Reading the interface of a helical minibinder

The starting design is a three-helix minibinder that rests its first two helices against a mostly helical face of a bacterial polymerase beta nucleotidyltransferase domain-containing protein. Structures and outcomes here are all computed, so every verdict on binding comes from a predicted interface and none from measurement.

Target: MDVDVQTEKKMKDQIIQIATQYHLQVIYAFGSRAKDALDLIEGRIECLTSTSSDLDIGVKPERPLTVEEKVEIAIFFEDLFNVPRVDVVVIPEAPIFLALEIVTGEILYKQDATYEAEYQLYIMRRAAELIPYERVKQEMILGL

Starting binder: MTEEEFYENIRERVEQAALKLPEESLEERLADFEAHAAEHPDDGTANVVIEALRERIEEKRRAR

Predicted starting complex, target first:
């Protein structure tokens, strides 16, 4: 009798397939559900809990994605994780503090380990340039 | 997340990234961060990254 030991490999293979299809160099999960998403892929849990929170996915493509491609990727992850909604953020298009949050999340896929490491450091360098200014701006907006 | 927890997360990410990079790449990144920090000495993120990069570069040099 076969035990479905292949479920973990199937999820990882599906992620590799979508990354190859859309030329994604790195894929991250971020936000409140990031660790759960990684745990599911690694087989540490069997399913994500039901919740109203969206699952947040950040991607770094080799070239810009069309709106249709972004929707297709979101639907793919909704089906893969069996969740009602995935928000897909294209990291180069994001505000820098959001980009920083994304790259410090959980890595779901990397085409090349060296590239991914350099990308994280690149984003941190960009965020460092803006941190004093952004903090002041956020305080003004929030009335702090 | 507290400010200290944020900086510790940054440090851990830099350390993990540095394991994957050759010494030359780390030296280039360190120089870029040091130039920034010279103009922005109160940038806590930059200072944490600088410290982590220096430690990793020294480790790689000792391993040669």
């Amino acid at each position: 009798m076969d035990v479905d030991v292949q479920t973990e490999k199937k999820m990882k293979d599906q992620i590799i397939q979508i990354a190859t299809q859309y030329h994604l160099q790195v894929i991250y999960a971020f936000g409140s559900r990031a660790k759960d998403a990684l745990d599911l892929i690694e087989g540490r849990i069997e399913c994500l809990t039901s919740t109203s929170s969206d699952l947040d996915i950040g991607v770094k493509p080799e070239r810009p994605l069309t709106v249709e491609e972004k929707v297709e990727i979101a639907i793919f992850f909704e089906d893969l994780f069996n969740v009602p909604r995935v928000d897909v953020v294209v990291i180069p298009e994001a505000p820098i503090f959001l980009a920083l949050e994304i790259v410090t999340g959980e890595i779901l896929y990397k085409q090349d380990a060296t590239y991914e490491a350099e990308y994280q450091l690149y984003i941190m360098r960009r965020a460092a340039e803006l941190i004093p200014y952004e903090r002041v701006k956020q305080e003004m907006i929030l009335g702090l | 997340m507290t400010e200290e927890e944020f900086y510790e997360n940054i440090r851990e990410r830099v350390e993990q990234a540095a394991l994957k990079l050759p010494e030359e790449s780390l030296e280039e990144r360190l120089a870029d961060f040091e130039a920034h920090a010279a103009e922005h000495p109160d940038d806590g993120t930059a200072n944490v990254v600088i410290e982590a990069l220096r430690e990793r570069i020294e480790e790689k040099r000792r391993a040669r």

The binder's Phe6, Ile10, Val14 and Phe33 cover a nonpolar patch formed by the target's Leu100, Leu121 and Met124. Nearby, binder Lys20 and Asp32 form salt bridges with target Glu116 and Arg125. Each candidate carries mutations to the parent sequence, the best binder so far, and is compared with it.

What happens with p.Arg13Ala, p.Lys20Leu and p.Asp43Tyr together?

Prediction: The candidate ranks worse and has no reliable placement on the target. Alanine cannot reproduce Arg13's hydrogen bonds to the target backbone at Thr104 and Gly105, and leucine cannot pair with Glu116, but no mutation can be singled out.

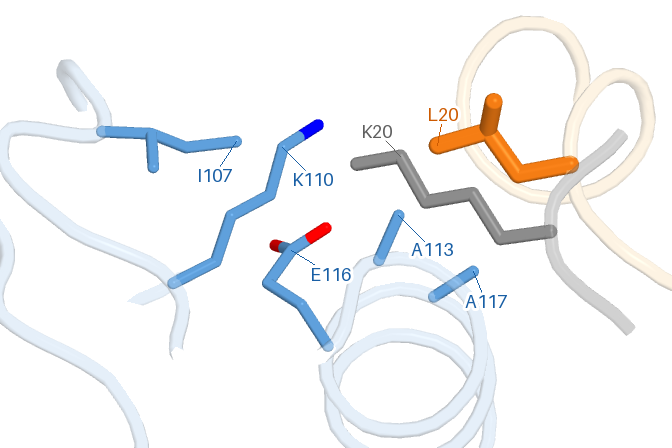
Here p.Lys20Leu appears near target Lys110, Glu116 and Ala117, with the old side chain gray, the new one orange and target residues blue. Throughout, dashed lines are the polar contacts of just the one model drawn; a bond that most other predictions lack is treated as absent in the text.

How do p.Ala17Leu, p.Phe33Tyr and p.Asp43Asn fare?

Prediction: They underperform in silico, leaving the docking uncertain. Leucine adds bulk against target Ala117, while tyrosine brings a hydroxyl toward Met124 and Arg125. Either might disturb the fit.

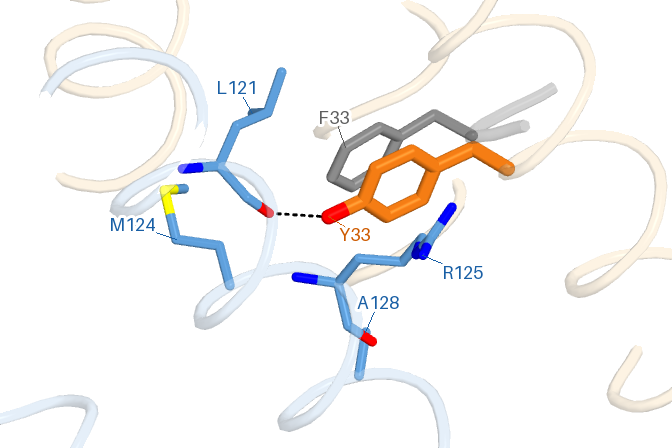
The mutation p.Phe33Tyr is shown beside target Met124 and Arg125.

What about p.Asn9Asp, p.Arg13Lys and p.Asp32Ser?

Prediction: This set is expected to hurt, and its position is unresolved. Aspartate puts a charge near target Thr104, lysine offers fewer hydrogen-bond donors than arginine, and serine gives up the salt bridge to Arg125.

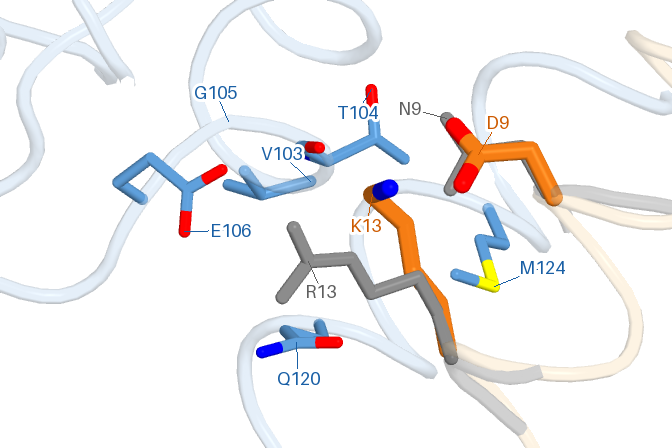
Overlaid on the parent's pose, p.Arg13Lys and p.Asn9Asp appear near target Thr104 and Gly105.

Suppose we combine p.Lys20Ile, p.Asp32Ser and p.Phe33Tyr?

Prediction: The result ranks worse, again without a dependable arrangement. The binder loses its charged partners for target Glu116 and Arg125, though the added hydroxyl at position 33 could also matter.

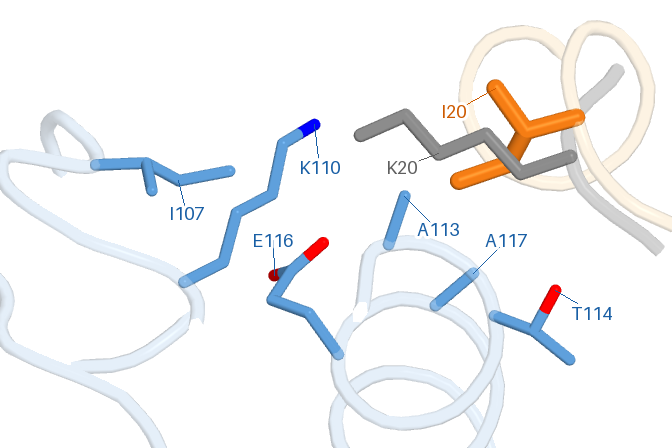
This view shows p.Lys20Ile near target Glu116 and Ala117.

Where do p.Phe33Ile, p.His36Phe and p.Val49Arg lead?

Prediction: The candidate underperforms in silico and cannot be placed reliably. In helix 2, isoleucine removes the ring against target Met124, and phenylalanine cannot make His36's hydrogen bond to the Ala128 backbone. Val49, in helix 3, has no consistent target contact to lose.

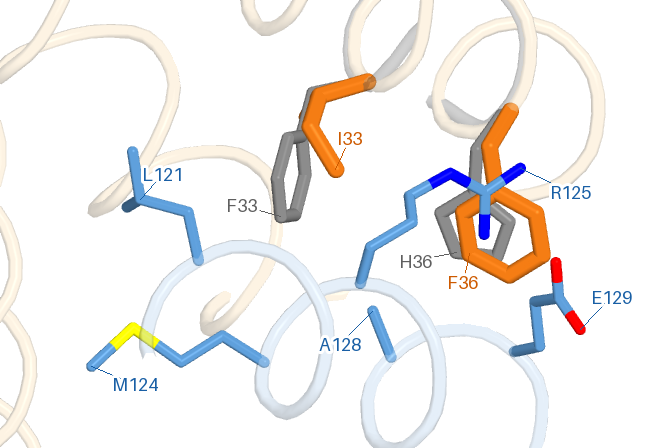
The parent's pose frames p.His36Phe and p.Phe33Ile beside target Met124, Arg125 and Ala128.

What follows from p.Ile10Arg, p.Phe33Ser and p.Asp43Gln?

Prediction: Together they are expected to hurt, and no clear docking emerges. A charged residue and a small polar one replace side chains covering target Leu100 and Met124, plausibly a poor match for that greasy surface.

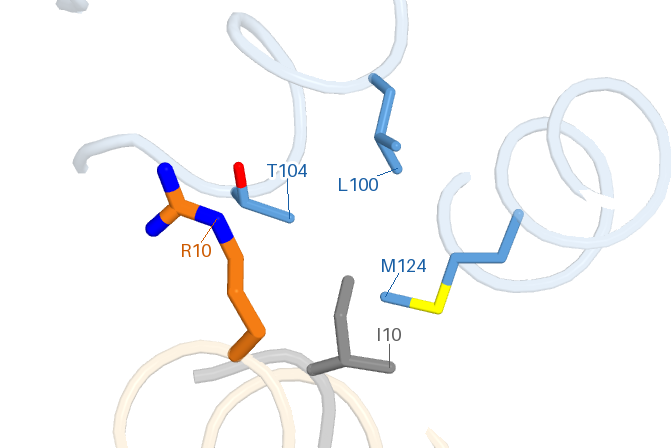
Laid onto the parent's pose, p.Ile10Arg appears near target Leu100 and Met124.

What does p.Arg13His do alone?

Prediction: It ranks far better and becomes the parent sequence. Histidine keeps the contact and backbone hydrogen bond with target Thr104 but lets go of Gly105 and Met124. Elsewhere, binder Arg29 gains a salt bridge to Glu118. The compact ring may let the helices settle more favorably, although the local contacts alone do not explain the gain.

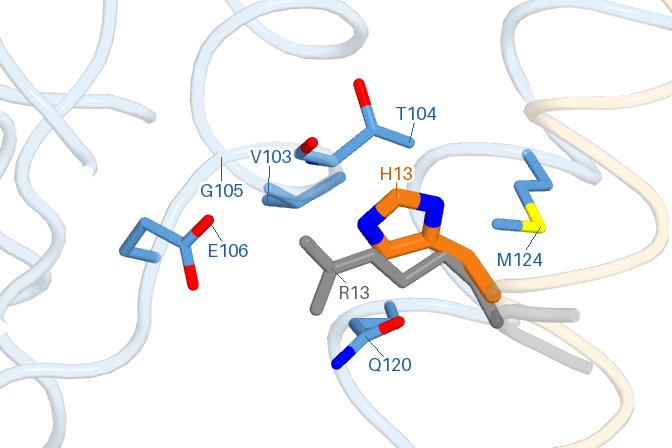
The mutation p.Arg13His is drawn with target Thr104, Gly105 and Met124.

And p.Ile10Val, in the same helix?

Prediction: Valine underperforms in silico. The parent's isoleucine touches target Leu100, whereas valine touches Met124 instead. Reaching Leu100 seems to need the extra carbon.

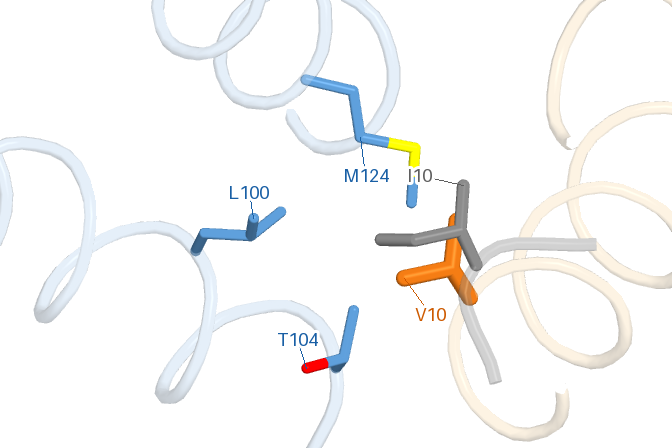
Target Leu100 and Met124 accompany p.Ile10Val.

How does the binder respond to p.Lys20Asp, p.Leu21Lys and p.Asp43Val?

Prediction: It ranks far worse, with no trustworthy placement. Aspartate would face target Glu116 with a like charge, and lysine replaces the loop leucine lying against Ala117 and Glu118. Both are plausible costs.

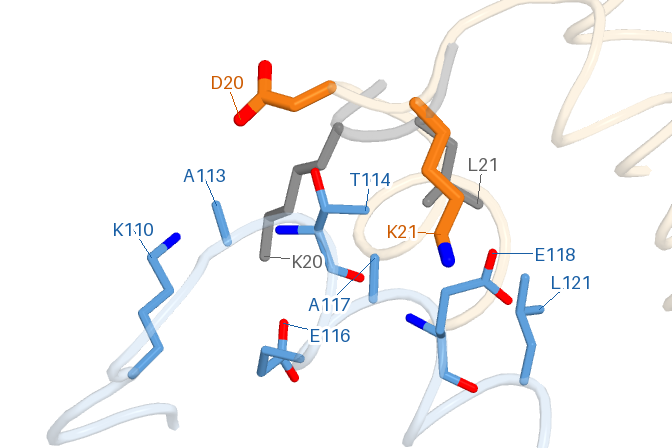
Superimposed on the parent's pose, p.Leu21Lys and p.Lys20Asp appear near target Glu116, Ala117 and Glu118.

What comes of p.Thr45Ile, in helix 3?

Prediction: It outperforms the parent by a wide margin in silico and is carried forward. Threonine only grazes target Met124, while isoleucine nestles against Ala127 and Ile131. Trading a hydroxyl for hydrocarbon probably extends the nonpolar interface to the third helix.

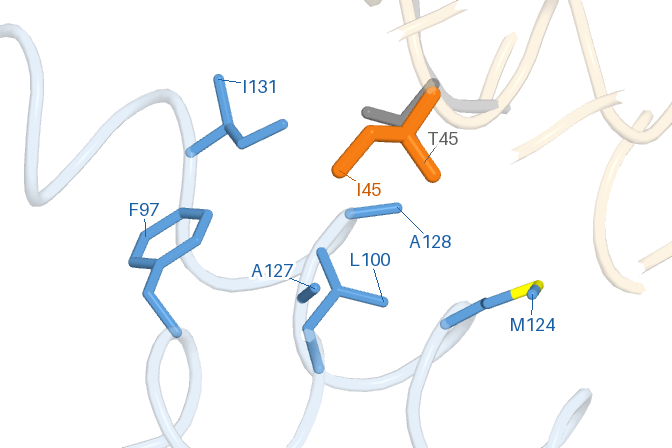
This close-up shows p.Thr45Ile with target Met124, Ala127 and Ile131.

Does p.Ser25Lys, in helix 2, change anything?

Prediction: The ranking is about the same, so the parent stays. Lysine lies against target Glu118, which serine only brushes, but forms no salt bridge despite the opposite charge.

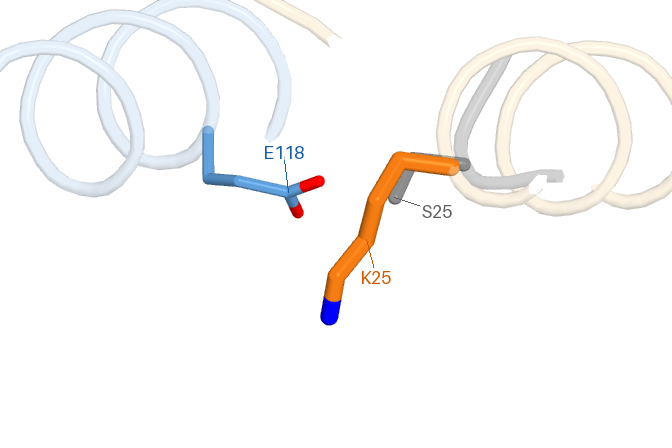
Target Glu118 is drawn beside p.Ser25Lys.

What should we expect from p.Asn9His, p.His36Leu and p.Asp43Asn?

Prediction: The trio is expected to help and becomes the parent sequence. His9 hydrogen-bonds to target Thr104, including its backbone, where asparagine hardly reaches. Leu36 trades contacts with Arg125 and Ala128 for one with Glu129, while Asn43 takes over hydrogen bonding to the Ala128 backbone, as an amide can. Binder Ser25 also gains a hydrogen bond to Glu118. Credit belongs to the set, especially as p.Asp43Asn also appears in an earlier, lower-ranked candidate.

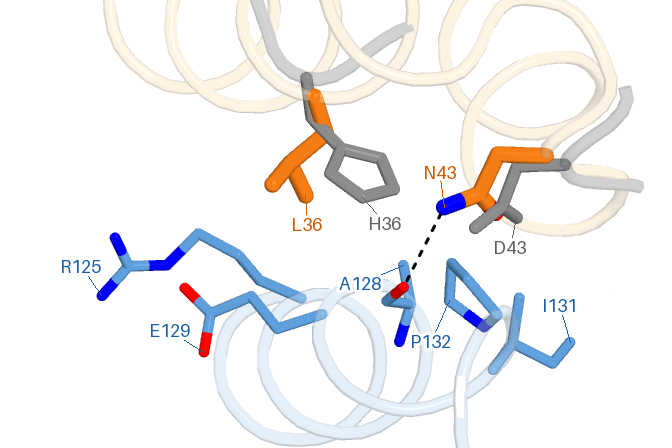
The mutations p.His36Leu and p.Asp43Asn appear with target Arg125, Ala128 and Glu129.

How about p.Lys20Asn, p.Arg29His and p.His40Asn?

Prediction: The candidate ranks about level and is not kept. Asn20 loses the salt bridge to target Glu116 but also the like-charge encounter with Lys110. His29 meets Glu118 through a hydrogen bond instead of a salt bridge, Asn40 retreats from Pro132, and binder His9 loses a hydrogen bond to Thr104. Neither salt bridge appears indispensable here.

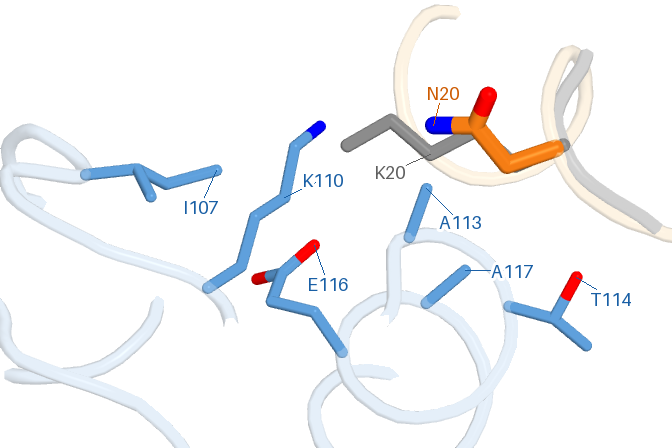
Here p.Lys20Asn is shown near target Lys110, Ala113 and Glu116.

What results from p.Thr2Arg, p.Glu3Met and p.Val14Leu?

Prediction: They underperform in silico. Arg2 finds no steady partner and Met3 only skims target Ile131. Leu14 keeps valine's contacts with Leu121 and Met124, yet binder Ile10 loses Leu100, and Lys20 loses its bonds to Thr114 and Glu116. Added bulk may nudge helix 1 out of place.

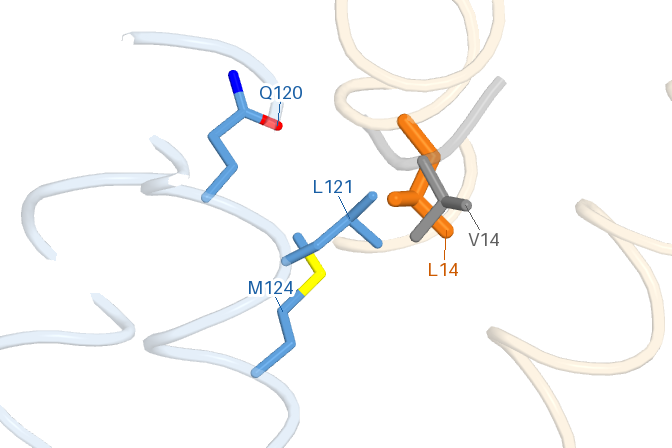
Target Leu121 and Met124 are shown with p.Val14Leu.

Where do p.Met1Val, p.Lys20Trp and p.Leu21Tyr leave us?

Prediction: They are expected to hurt greatly. Position 1 still has no steady contact. Trp20 forfeits the salt bridge to target Glu116, while Tyr21 gains Leu121. Binder Ile10 loses Leu100, and His9 and Ser25 lose hydrogen bonds, suggesting that the large rings shift the wider interface.

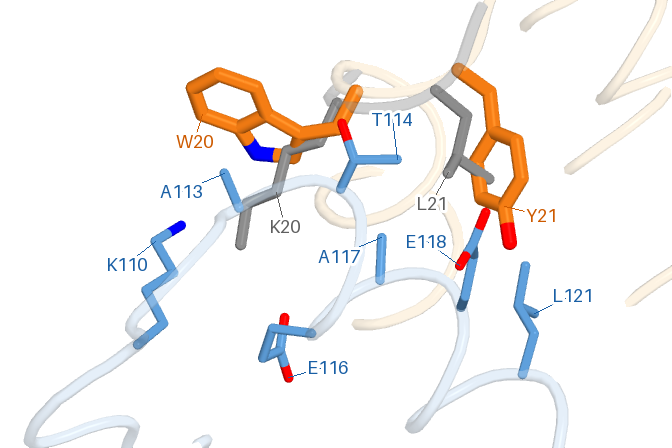
This view places p.Lys20Trp and p.Leu21Tyr near target Ala113, Ala117 and Leu121.

What is the effect of p.Ala17Tyr, p.Lys20Thr and p.Phe33Ile?

Prediction: The candidate ranks far worse. Tyr17 leaves target Ala117 for Ile107 and Gln120, Thr20 retains only Ala113, and Ile33 loses Met124 and scarcely reaches Arg125. Binder His13 gains a hydrogen bond to Gln120, but Ile10 loses Leu100. Poorer coverage of the nonpolar patch probably outweighs the new contacts.

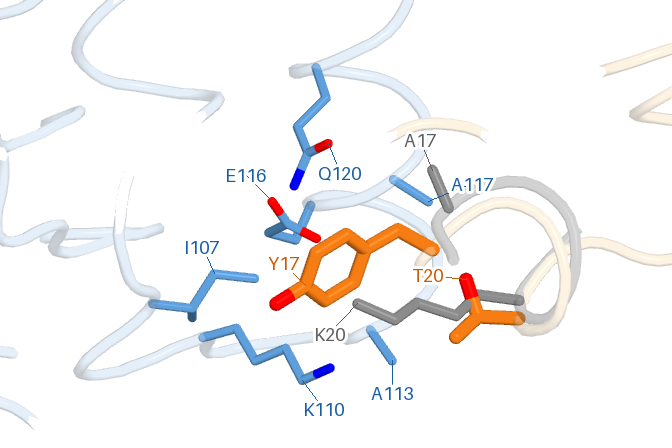
The mutations p.Lys20Thr and p.Ala17Tyr appear with target Ile107, Ala113 and Gln120.

How does p.Lys20Arg compare?

Prediction: It is expected to make little difference and is not retained. Arginine adds a hydrogen bond to the target's Ala113 backbone but otherwise behaves like lysine, pairing with Glu116 while sitting near the like-charged Lys110.

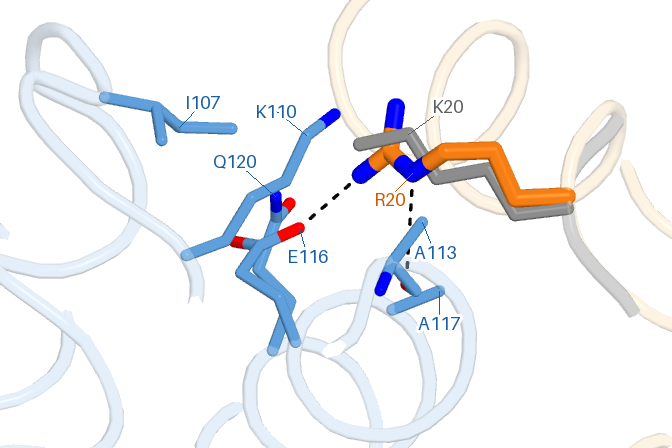
Target Lys110, Ala113 and Glu116 are drawn around p.Lys20Arg.

And what of p.Ala17Val?

Prediction: It performs much like the parent in silico, and alanine stays. Valine adds target Gln120 and Leu121 to the Ala117 contact, but binder Lys20 loses Ala113 and its hydrogen bond to Thr114. These changes may cancel.

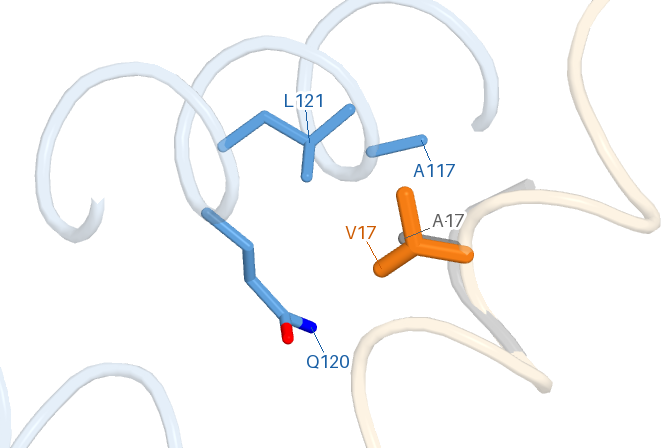
This close-up shows p.Ala17Val with target Ala117, Gln120 and Leu121.

The best design carries p.Asn9His, p.Arg13His, p.His36Leu, p.Asp43Asn and p.Thr45Ile. It ranks far better than the start, and its interface is predicted with confidence.

Final binder: MTEEEFYEHIREHVEQAALKLPEESLEERLADFEALAAEHPDNGIANVVIEALRERIEEKRRAR

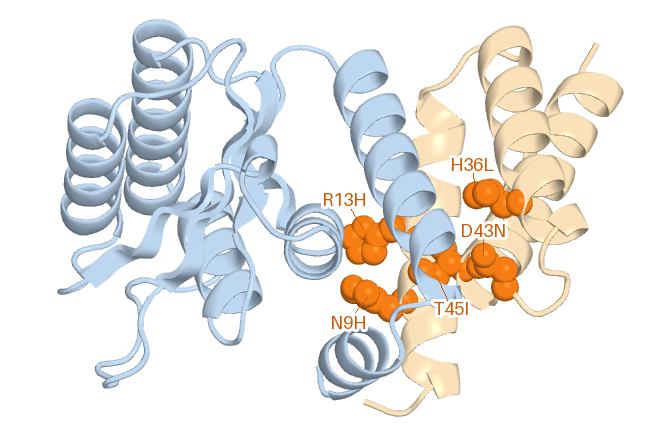
The whole final complex shows the target in pale blue, the binder in pale orange and the mutated side chains as orange spheres.

What, then, does this target want? The predictions favor nonpolar coverage from binder Phe6, Ile10, Val14 and Phe33 over target Leu100, Leu121 and Met124, extended by Ile45 to Ala127 and Ile131. Around this center they favor compact hydrogen-bonding groups: His13 at target Thr104 and, supported only as a set with Leu36, His9 at Thr104 and Asn43 at the Ala128 backbone. Binder position 17 suits alanine or valine, Leu21 covers target Ala117 and Glu118, and position 20 tolerates lysine, arginine and apparently asparagine.

The predictions discourage shortening Ile10. More tentatively, because these mutations come only in combinations, they discourage replacing Phe33, putting charge on the nonpolar patch, facing target Glu116 with an acid, or adding large rings at binder positions 17, 20 and 21.